Researcher: The target is a response regulatory domain-containing protein: MSPTLPGNTGLPCRLILVVEDEPTIREFLCEILEDEGFATQGVPTADEALVFIDRHPEQVRLLLTDITMPGTLNGAGLANRVRERWPAMPVLVMSGYETPQSSGIRYPVSFIRKPWTIGQILDSVGDALKPEGGRLQ

The starting nanobody, numbered sequentially along its chain: EVQLVESGGGLVQAGGSLGLSCSASGLTSDIYLMGWYRQAPGKQREFVARITRKGRIRYADTVKGRFTISRDNAKNTVYLQMNSLKPEDTAVYYCSSFDDYAEEYWGQGTLVTVSS

This is the structural model for those sequences.
């Protein structure tokens, strides 16, 4: 098994970028993820998420985003742009829509329907990050 | 029905201390996160402190070093020890929680008045 932490390049610990416009839910998501040992960064809009990723693409191990958010770009648009520009970045979308296609997403992403539980979030994040602990080819 | 009940509010002079508690009852699932918010007259409700089931704590910058949050998981109770109180700490203090199903609950609030 390979080490799970990148310490040999001087890069900071990779984080989950959490995109959610409601501050209480955003903080709650960060808290449950951090309790499980993930580093997180929360932002309230898709536009701010793009700015962050553009500046720090190597630092983001997973994009976790809500679909419906105010701004010029919603979460579906964010997911599409991220998959186009950073195709190796896993994307997990929280949505009230039944499927990624019905939300306007054109690329494969991980998908959680609302309402969700803590267990569903943690399971989905773990699945989206596979296989971070090892490489078998 | 889930109910959060705050207690411990009252009148205290500036520089004094006050302890708040909040007990949850009627639970159908475990509570993951418990916390405190406050609302001063004419202002928006603001975050004060929160604590997870595993004991991870956050404070608002305005209360760091003066307030201490803790919880007793067996009693489903959260506490807020408020020291070095200032008149701007005057507010109704609300208990809040999230359960494992991400359902949010609020208490009725308890008034804290800090006189100069």
């Amino acid at each position: 098994m390979s080490p799970t932490l990148p310490g040999n390049t001087g890069l900071p610990c990779r984080l989950i970028l959490v995109v959610e416009d409601e501050p209480t839910i955003r903080e709650f998501l960060c808290e449950i993820l951090e309790d499980e040992g993930f580093a997180t960064q929360g932002v309230p809009t898709a536009d701010e998420a793009l700015v962050f990723i553009d500046r720090h693409p190597e630092q983001v191990r997973l994009l976790l985003t809500d679909i419906t958010m105010p701004g010029t770009l919603n979460g579906a648009g964010l997911a599409n742009r991220v998959r186009e520009r950073w195709p190796a970045m896993p994307v997990l979308v929280m949505s009230g829509y039944e499927t990624p296609q019905s939300s306007g997403i054109r690329y494969p992403v991980s998908f959680i329907r609302k309402p969700w539980t803590i267990g569903q979030i943690l399971d989905s994040v773990g699945d989206a990050l596979k296989p971070e602990g090892g490489r078998l080819q | 029905e889930v109910q959060l009940v705050e207690s411990g509010g009252g009148l205290v002079q500036a520089g004094g201390s006050l302890g708040l508690s909040c007990s949850a009852s009627g639970l159908t699932s475990d509570i993951y996160l418990m916390g405190w918010y406050r609302q001063a007259p004419g202002k928006q409700r603001e975050f004060v402190a929160r604590i997870t089931r595993k004991g991870r704590i956050r404070y608002a910058d305005t209360v760091k070093g003066r307030f201490t949050i803790s919880r007793d998981n067996a009693k489903n109770t959260v506490y807020l020890q408020m020291n070095s109180l200032k008149p701007e700490d005057t507010a109704v203090y609300y208990c809040s929680s999230f359960d494992d199903y991400a359902e949010e609950y609020w208490g009725q609030g308890t008034l804290v008045t800090v006189s100069s």

Modeller: All structures and binding effects here are predictions from modelled interfaces, not measurements.

Researcher: What does T52R do in the binder's CDR2?

Modeller: It gives a large predicted loss. Thr52 hydrogen-bonds to and rests against the target's Asp35, whereas the arginine variant cannot be placed reliably. The longer side chain may not suit these surroundings, where the binder already carries Arg50, Arg56 and Arg58. The starting design remains the baseline.

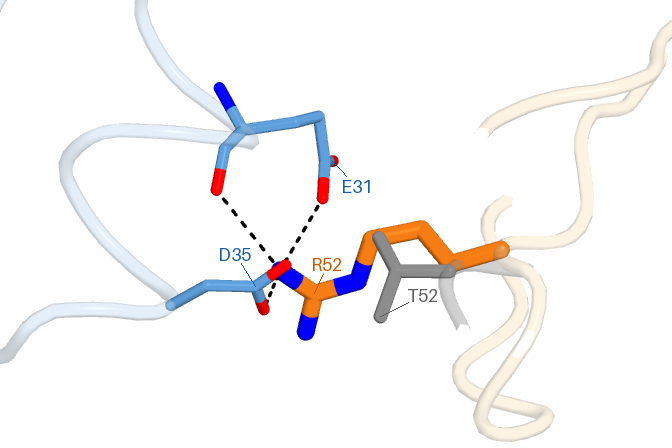
T52R near the target's Glu31 and Asp35, with the old side chain gray, the new one orange and target residues blue. Dashes in these pictures mark polar contacts in a single prediction; the description keeps to bonds found in a majority of the models.

Researcher: And R58S, in the same loop?

Modeller: That is predicted to bind more tightly and becomes the baseline. Arg58 forms salt bridges with the target's Glu31 and Glu34; serine instead hydrogen-bonds to Glu31. Elsewhere, the binder's Tyr37, Glu104 and Trp106 gain contact with the target's Thr24, so the benefit may come from a resettled interface rather than serine itself.

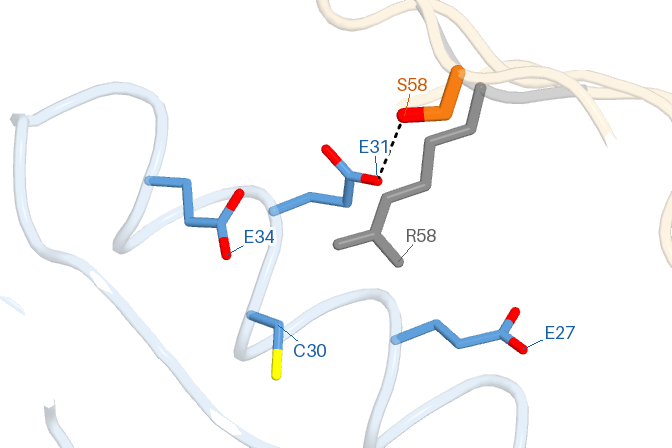
R58S with the target's Glu27, Cys30, Glu31 and Glu34.

Researcher: What about Y32F+F98W, in CDR1 and CDR3?

Modeller: The pair is computed to be neutral, so the baseline stands. Phe32 loses tyrosine's hydrogen bond to the target's Asp35, keeps its packing against Phe28, Ile32, Asp35 and Ile118, and adds Glu31. Trp98 retains the target's Ile25 and Phe28 but leaves Thr24. The binder's Tyr37 and Arg50 also shed contacts.

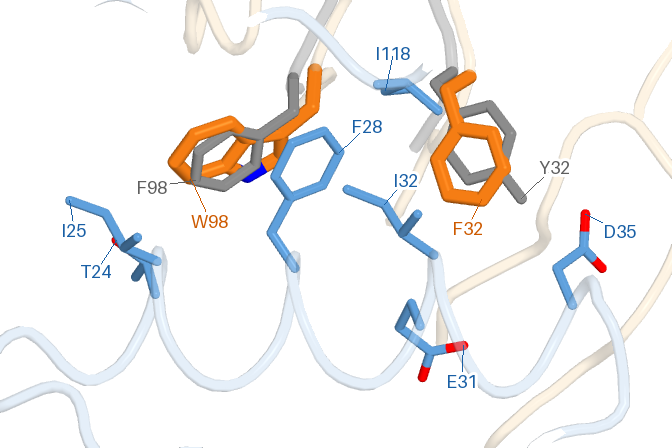
Y32F+F98W with the target's Thr24, Ile25, Phe28, Glu31, Ile32, Asp35 and Ile118.

Researcher: How does K54S fare in CDR2?

Modeller: It is predicted to be harmless, with no gain to carry forward. Lys54 lies against the target's Asp35 and pairs with Glu36, while serine hydrogen-bonds to Asp35. One polar interaction seems to substitute for another.

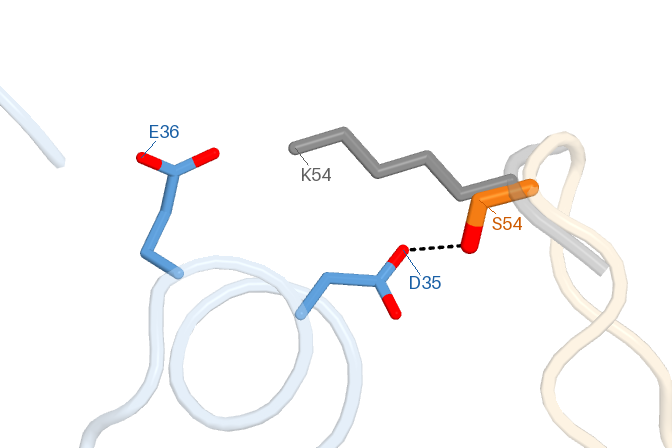
K54S beside the target's Asp35 and Glu36.

Researcher: And S58T+Y101F?

Modeller: Predicted binding is about the same, and neither change is kept. Thr58 preserves serine's hydrogen bond to the target's Glu31, and in CDR3, Phe101 leans on the target's Thr117 as tyrosine does. The added methyl and missing hydroxyl appear to matter little.

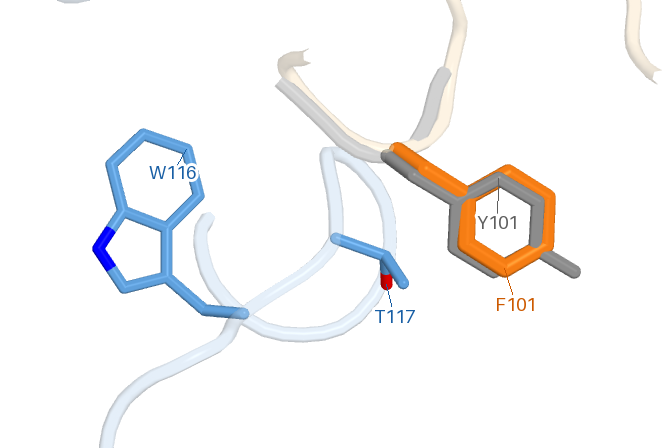
Y101F beside the target's Trp116 and Thr117.

Researcher: What happens with R56N+D99W?

Modeller: Together they are computed to be strongly unfavorable and are dropped. In the baseline, Arg56 forms salt bridges with the target's Glu31, Glu34 and Asp35, while CDR3's Asp99 only grazes its Phe28 and Ile118. The variant's binding geometry is uncertain. Lost charge pairing or tryptophan's bulk could be responsible, but the effects cannot be separated.

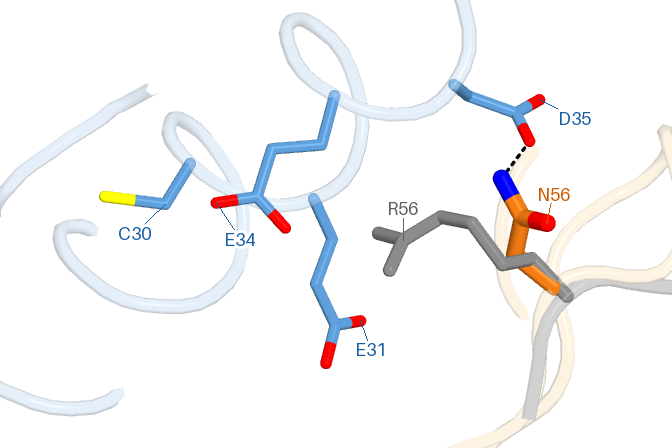
R56N with the target's Cys30, Glu31, Glu34 and Asp35.

Researcher: How about Y32F+Y101D?

Modeller: This is a predicted gain, and both changes enter the baseline. Phe32 again trades the hydrogen bond to the target's Asp35 for packing on Glu31, keeping its hydrophobic neighbours. Asp101 only brushes the target's Trp116 and Thr117, giving up tyrosine's packing. The binder's Thr52 also gains contact with the target's Glu31, while its Trp106 leaves Thr24. Neither change is isolated, and the contacts do not clearly explain the gain.

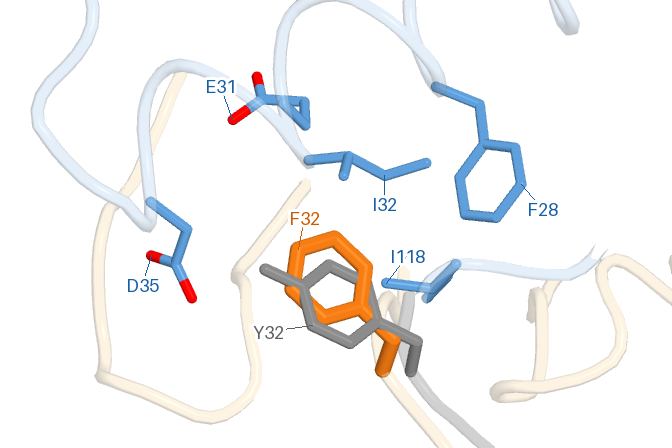
Y32F among the target's Phe28, Glu31, Ile32, Asp35 and Ile118.

Researcher: What if S58R restores the original arginine?

Modeller: That is computed to be neutral, so serine stays. The hydrogen bond to the target's Glu31 disappears, and arginine hardly reaches that residue, without recovering its original salt bridges. The preference at position 58 seems to depend on the rest of the binder.

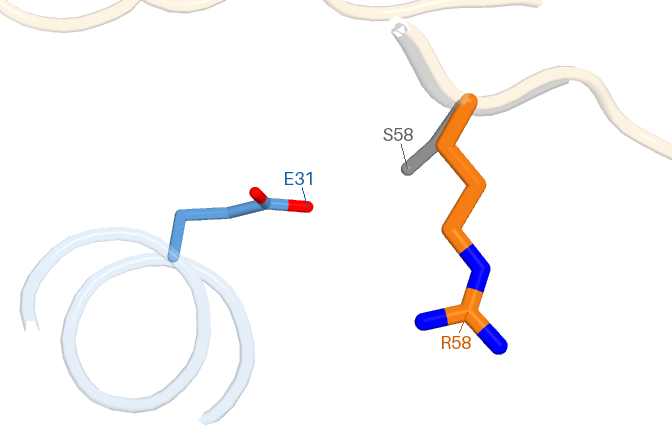
S58R near the target's Glu31.

Researcher: And F98W on its own?

Modeller: There is no clear predicted gain or loss, and Phe98 stays. Both rings cover the target's Thr24, Ile25 and Phe28, although with tryptophan the binder's Arg50 stops packing on the target's Glu27. The larger ring seems to fit this baseline without adding anything.

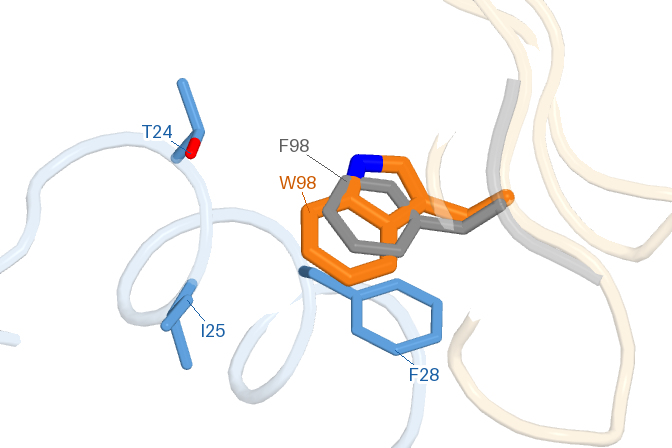
F98W against the target's Thr24, Ile25 and Phe28.

Researcher: What does D100N do in CDR3?

Modeller: It is predicted to be very harmful and is not kept. Asp100 makes a backbone-to-backbone hydrogen bond with the target's Ile118, and the variant has no dependable modelled arrangement. Asparagine could make the same bond, so that contact does not explain the result. The carboxylate might help shape the loop.

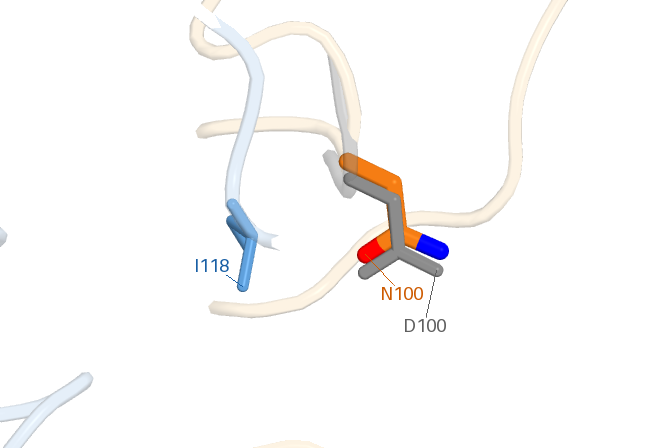
D100N beside the target's Ile118.

Researcher: What about T52R on the current baseline?

Modeller: Here it is computed to be favorable and is carried forward. Threonine touches the target's Glu31 and Asp35, hydrogen-bonding to the latter. Arginine lies along Glu31, Glu34 and Asp35, forms salt bridges with them and hydrogen-bonds to the Glu31 backbone. The binder's Lys54 switches its salt bridge from Glu36 to Asp35, its Arg56 cedes contacts with Glu31 and Glu34, and its Trp106 regains the target's Thr24.

Researcher: Why does that differ from the first variant?

Modeller: The binder now carries R58S+Y32F+Y101D. Removing Arg58 plausibly frees space and acidic partners for Arg52, though no variant isolates that explanation.

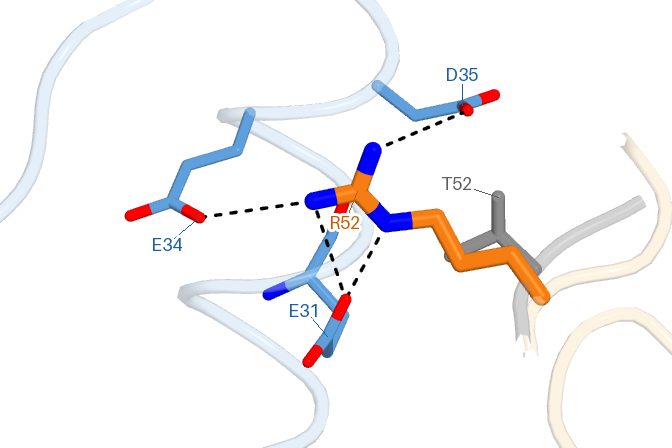
T52R with the target's Glu31, Glu34 and Asp35.

Researcher: And F32M in CDR1?

Modeller: That is predicted to bind far more weakly, leaving the baseline unchanged. Phe32 nestles among the target's Phe28, Glu31, Ile32, Asp35 and Ile118; with methionine, no convincing complex emerges. Since tyrosine also fits here, the site probably needs a flat, rigid ring and not just a hydrophobic chain.

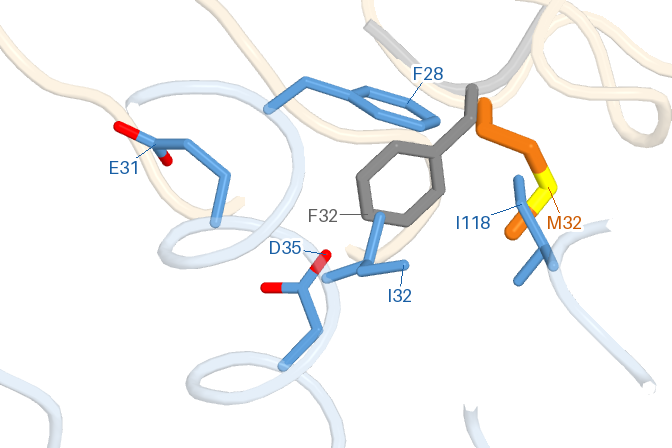
F32M among the target's Phe28, Glu31, Ile32, Asp35 and Ile118.

Researcher: How does F98W fare with Arg52 present?

Modeller: It brings a large predicted loss, so Phe98 remains. Tryptophan still covers the target's Thr24, Ile25 and Phe28, but the salt bridge to Glu34 passes from the binder's Arg52 to its Arg56. The larger ring may shift the binder in a way this baseline tolerates less well, though the contacts hardly account for so large an effect.

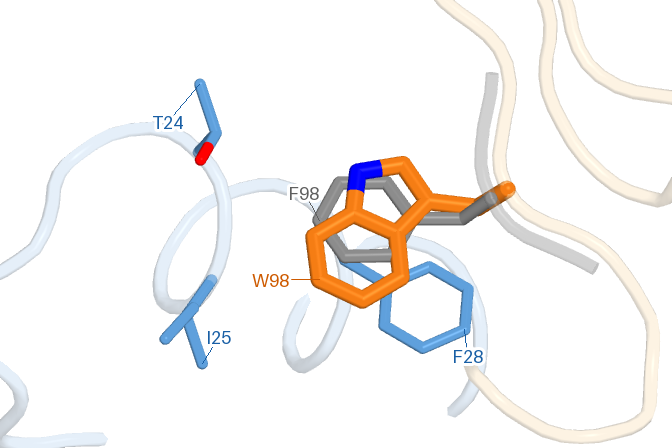
F98W with the target's Thr24, Ile25 and Phe28.

Researcher: What about L33P in CDR1?

Modeller: It is computed to be highly unfavorable and is set aside. Leu33 sits against the target's Phe28 and Glu31, while the proline variant's placement is unresolved. Proline has less reach, restricts the backbone and lacks an amide hydrogen, so it could also disturb neighbouring Phe32.

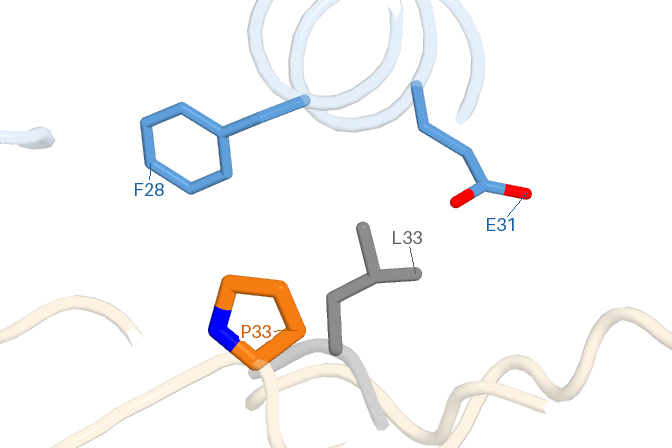
L33P beside the target's Phe28 and Glu31.

Researcher: And F98L+A102G in CDR3?

Modeller: The pair is predicted to be severely harmful and is not adopted. Phe98 covers the target's Thr24, Ile25 and Phe28, and Ala102 touches its Phe28 and Trp116. The variant yields no trustworthy binding mode. Both changes remove hydrophobic surface, and glycine may loosen the loop, but neither can be blamed individually.

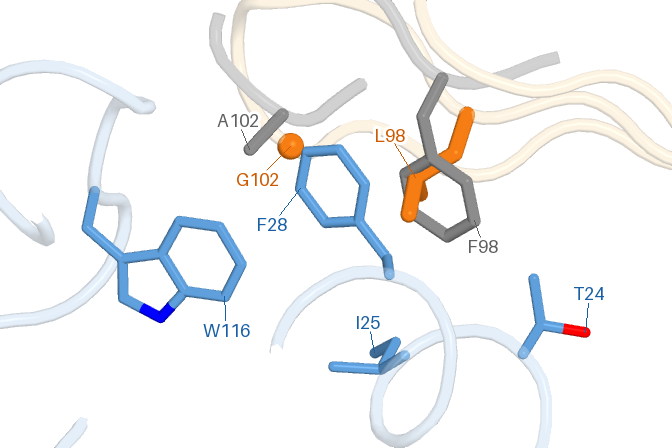
F98L+A102G with the target's Thr24, Ile25, Phe28 and Trp116.

Researcher: Which design is best overall?

Modeller: The one carrying Y32F+T52R+R58S+Y101D, which has a confidently modelled interface and is predicted to bind much more tightly than the start: EVQLVESGGGLVQAGGSLGLSCSASGLTSDIFLMGWYRQAPGKQREFVARIRRKGRISYADTVKGRFTISRDNAKNTVYLQMNSLKPEDTAVYYCSSFDDDAEEYWGQGTLVTVSS

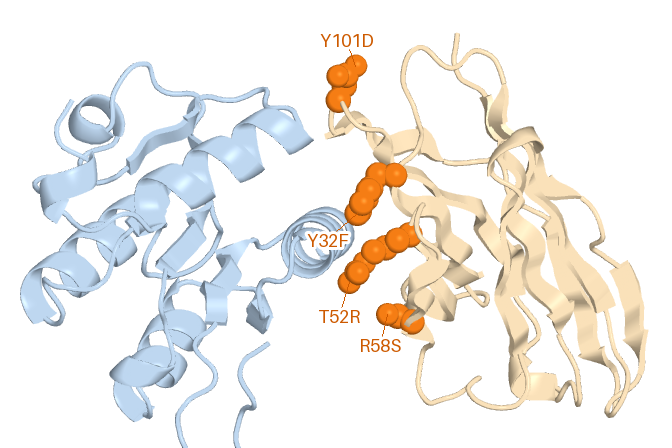
The whole final complex, with the target pale blue, the binder pale orange and side chains that differ from the start as orange spheres.

Researcher: What does this target want from a binder?

Modeller: The predictions favor hydrophobic cover for the target's Ile25, Phe28, Ile32, Trp116 and Ile118. The binder supplies it through an aromatic ring at 32, leucine at 33, phenylalanine at 98 and alanine at 102. Asp100 holds the backbone of the target's Ile118, while the binder's Tyr37, Glu104 and Trp106 meet the target's Thr24.

They also favor well-placed positive charge facing the target's acidic Glu27, Glu31, Glu34 and Asp35, chiefly from the binder's Arg50 and Arg52. More charge is not automatically helpful: Arg52 brings a predicted gain only in the later background, with serine at 58. Binder positions 54, 58 and 101 are comparatively tolerant.

The predictions argue against F32M, L33P, D100N, F98W alongside Arg52, and the pairs R56N+D99W and F98L+A102G. Even a conservative change needs judging in the binder that will carry it.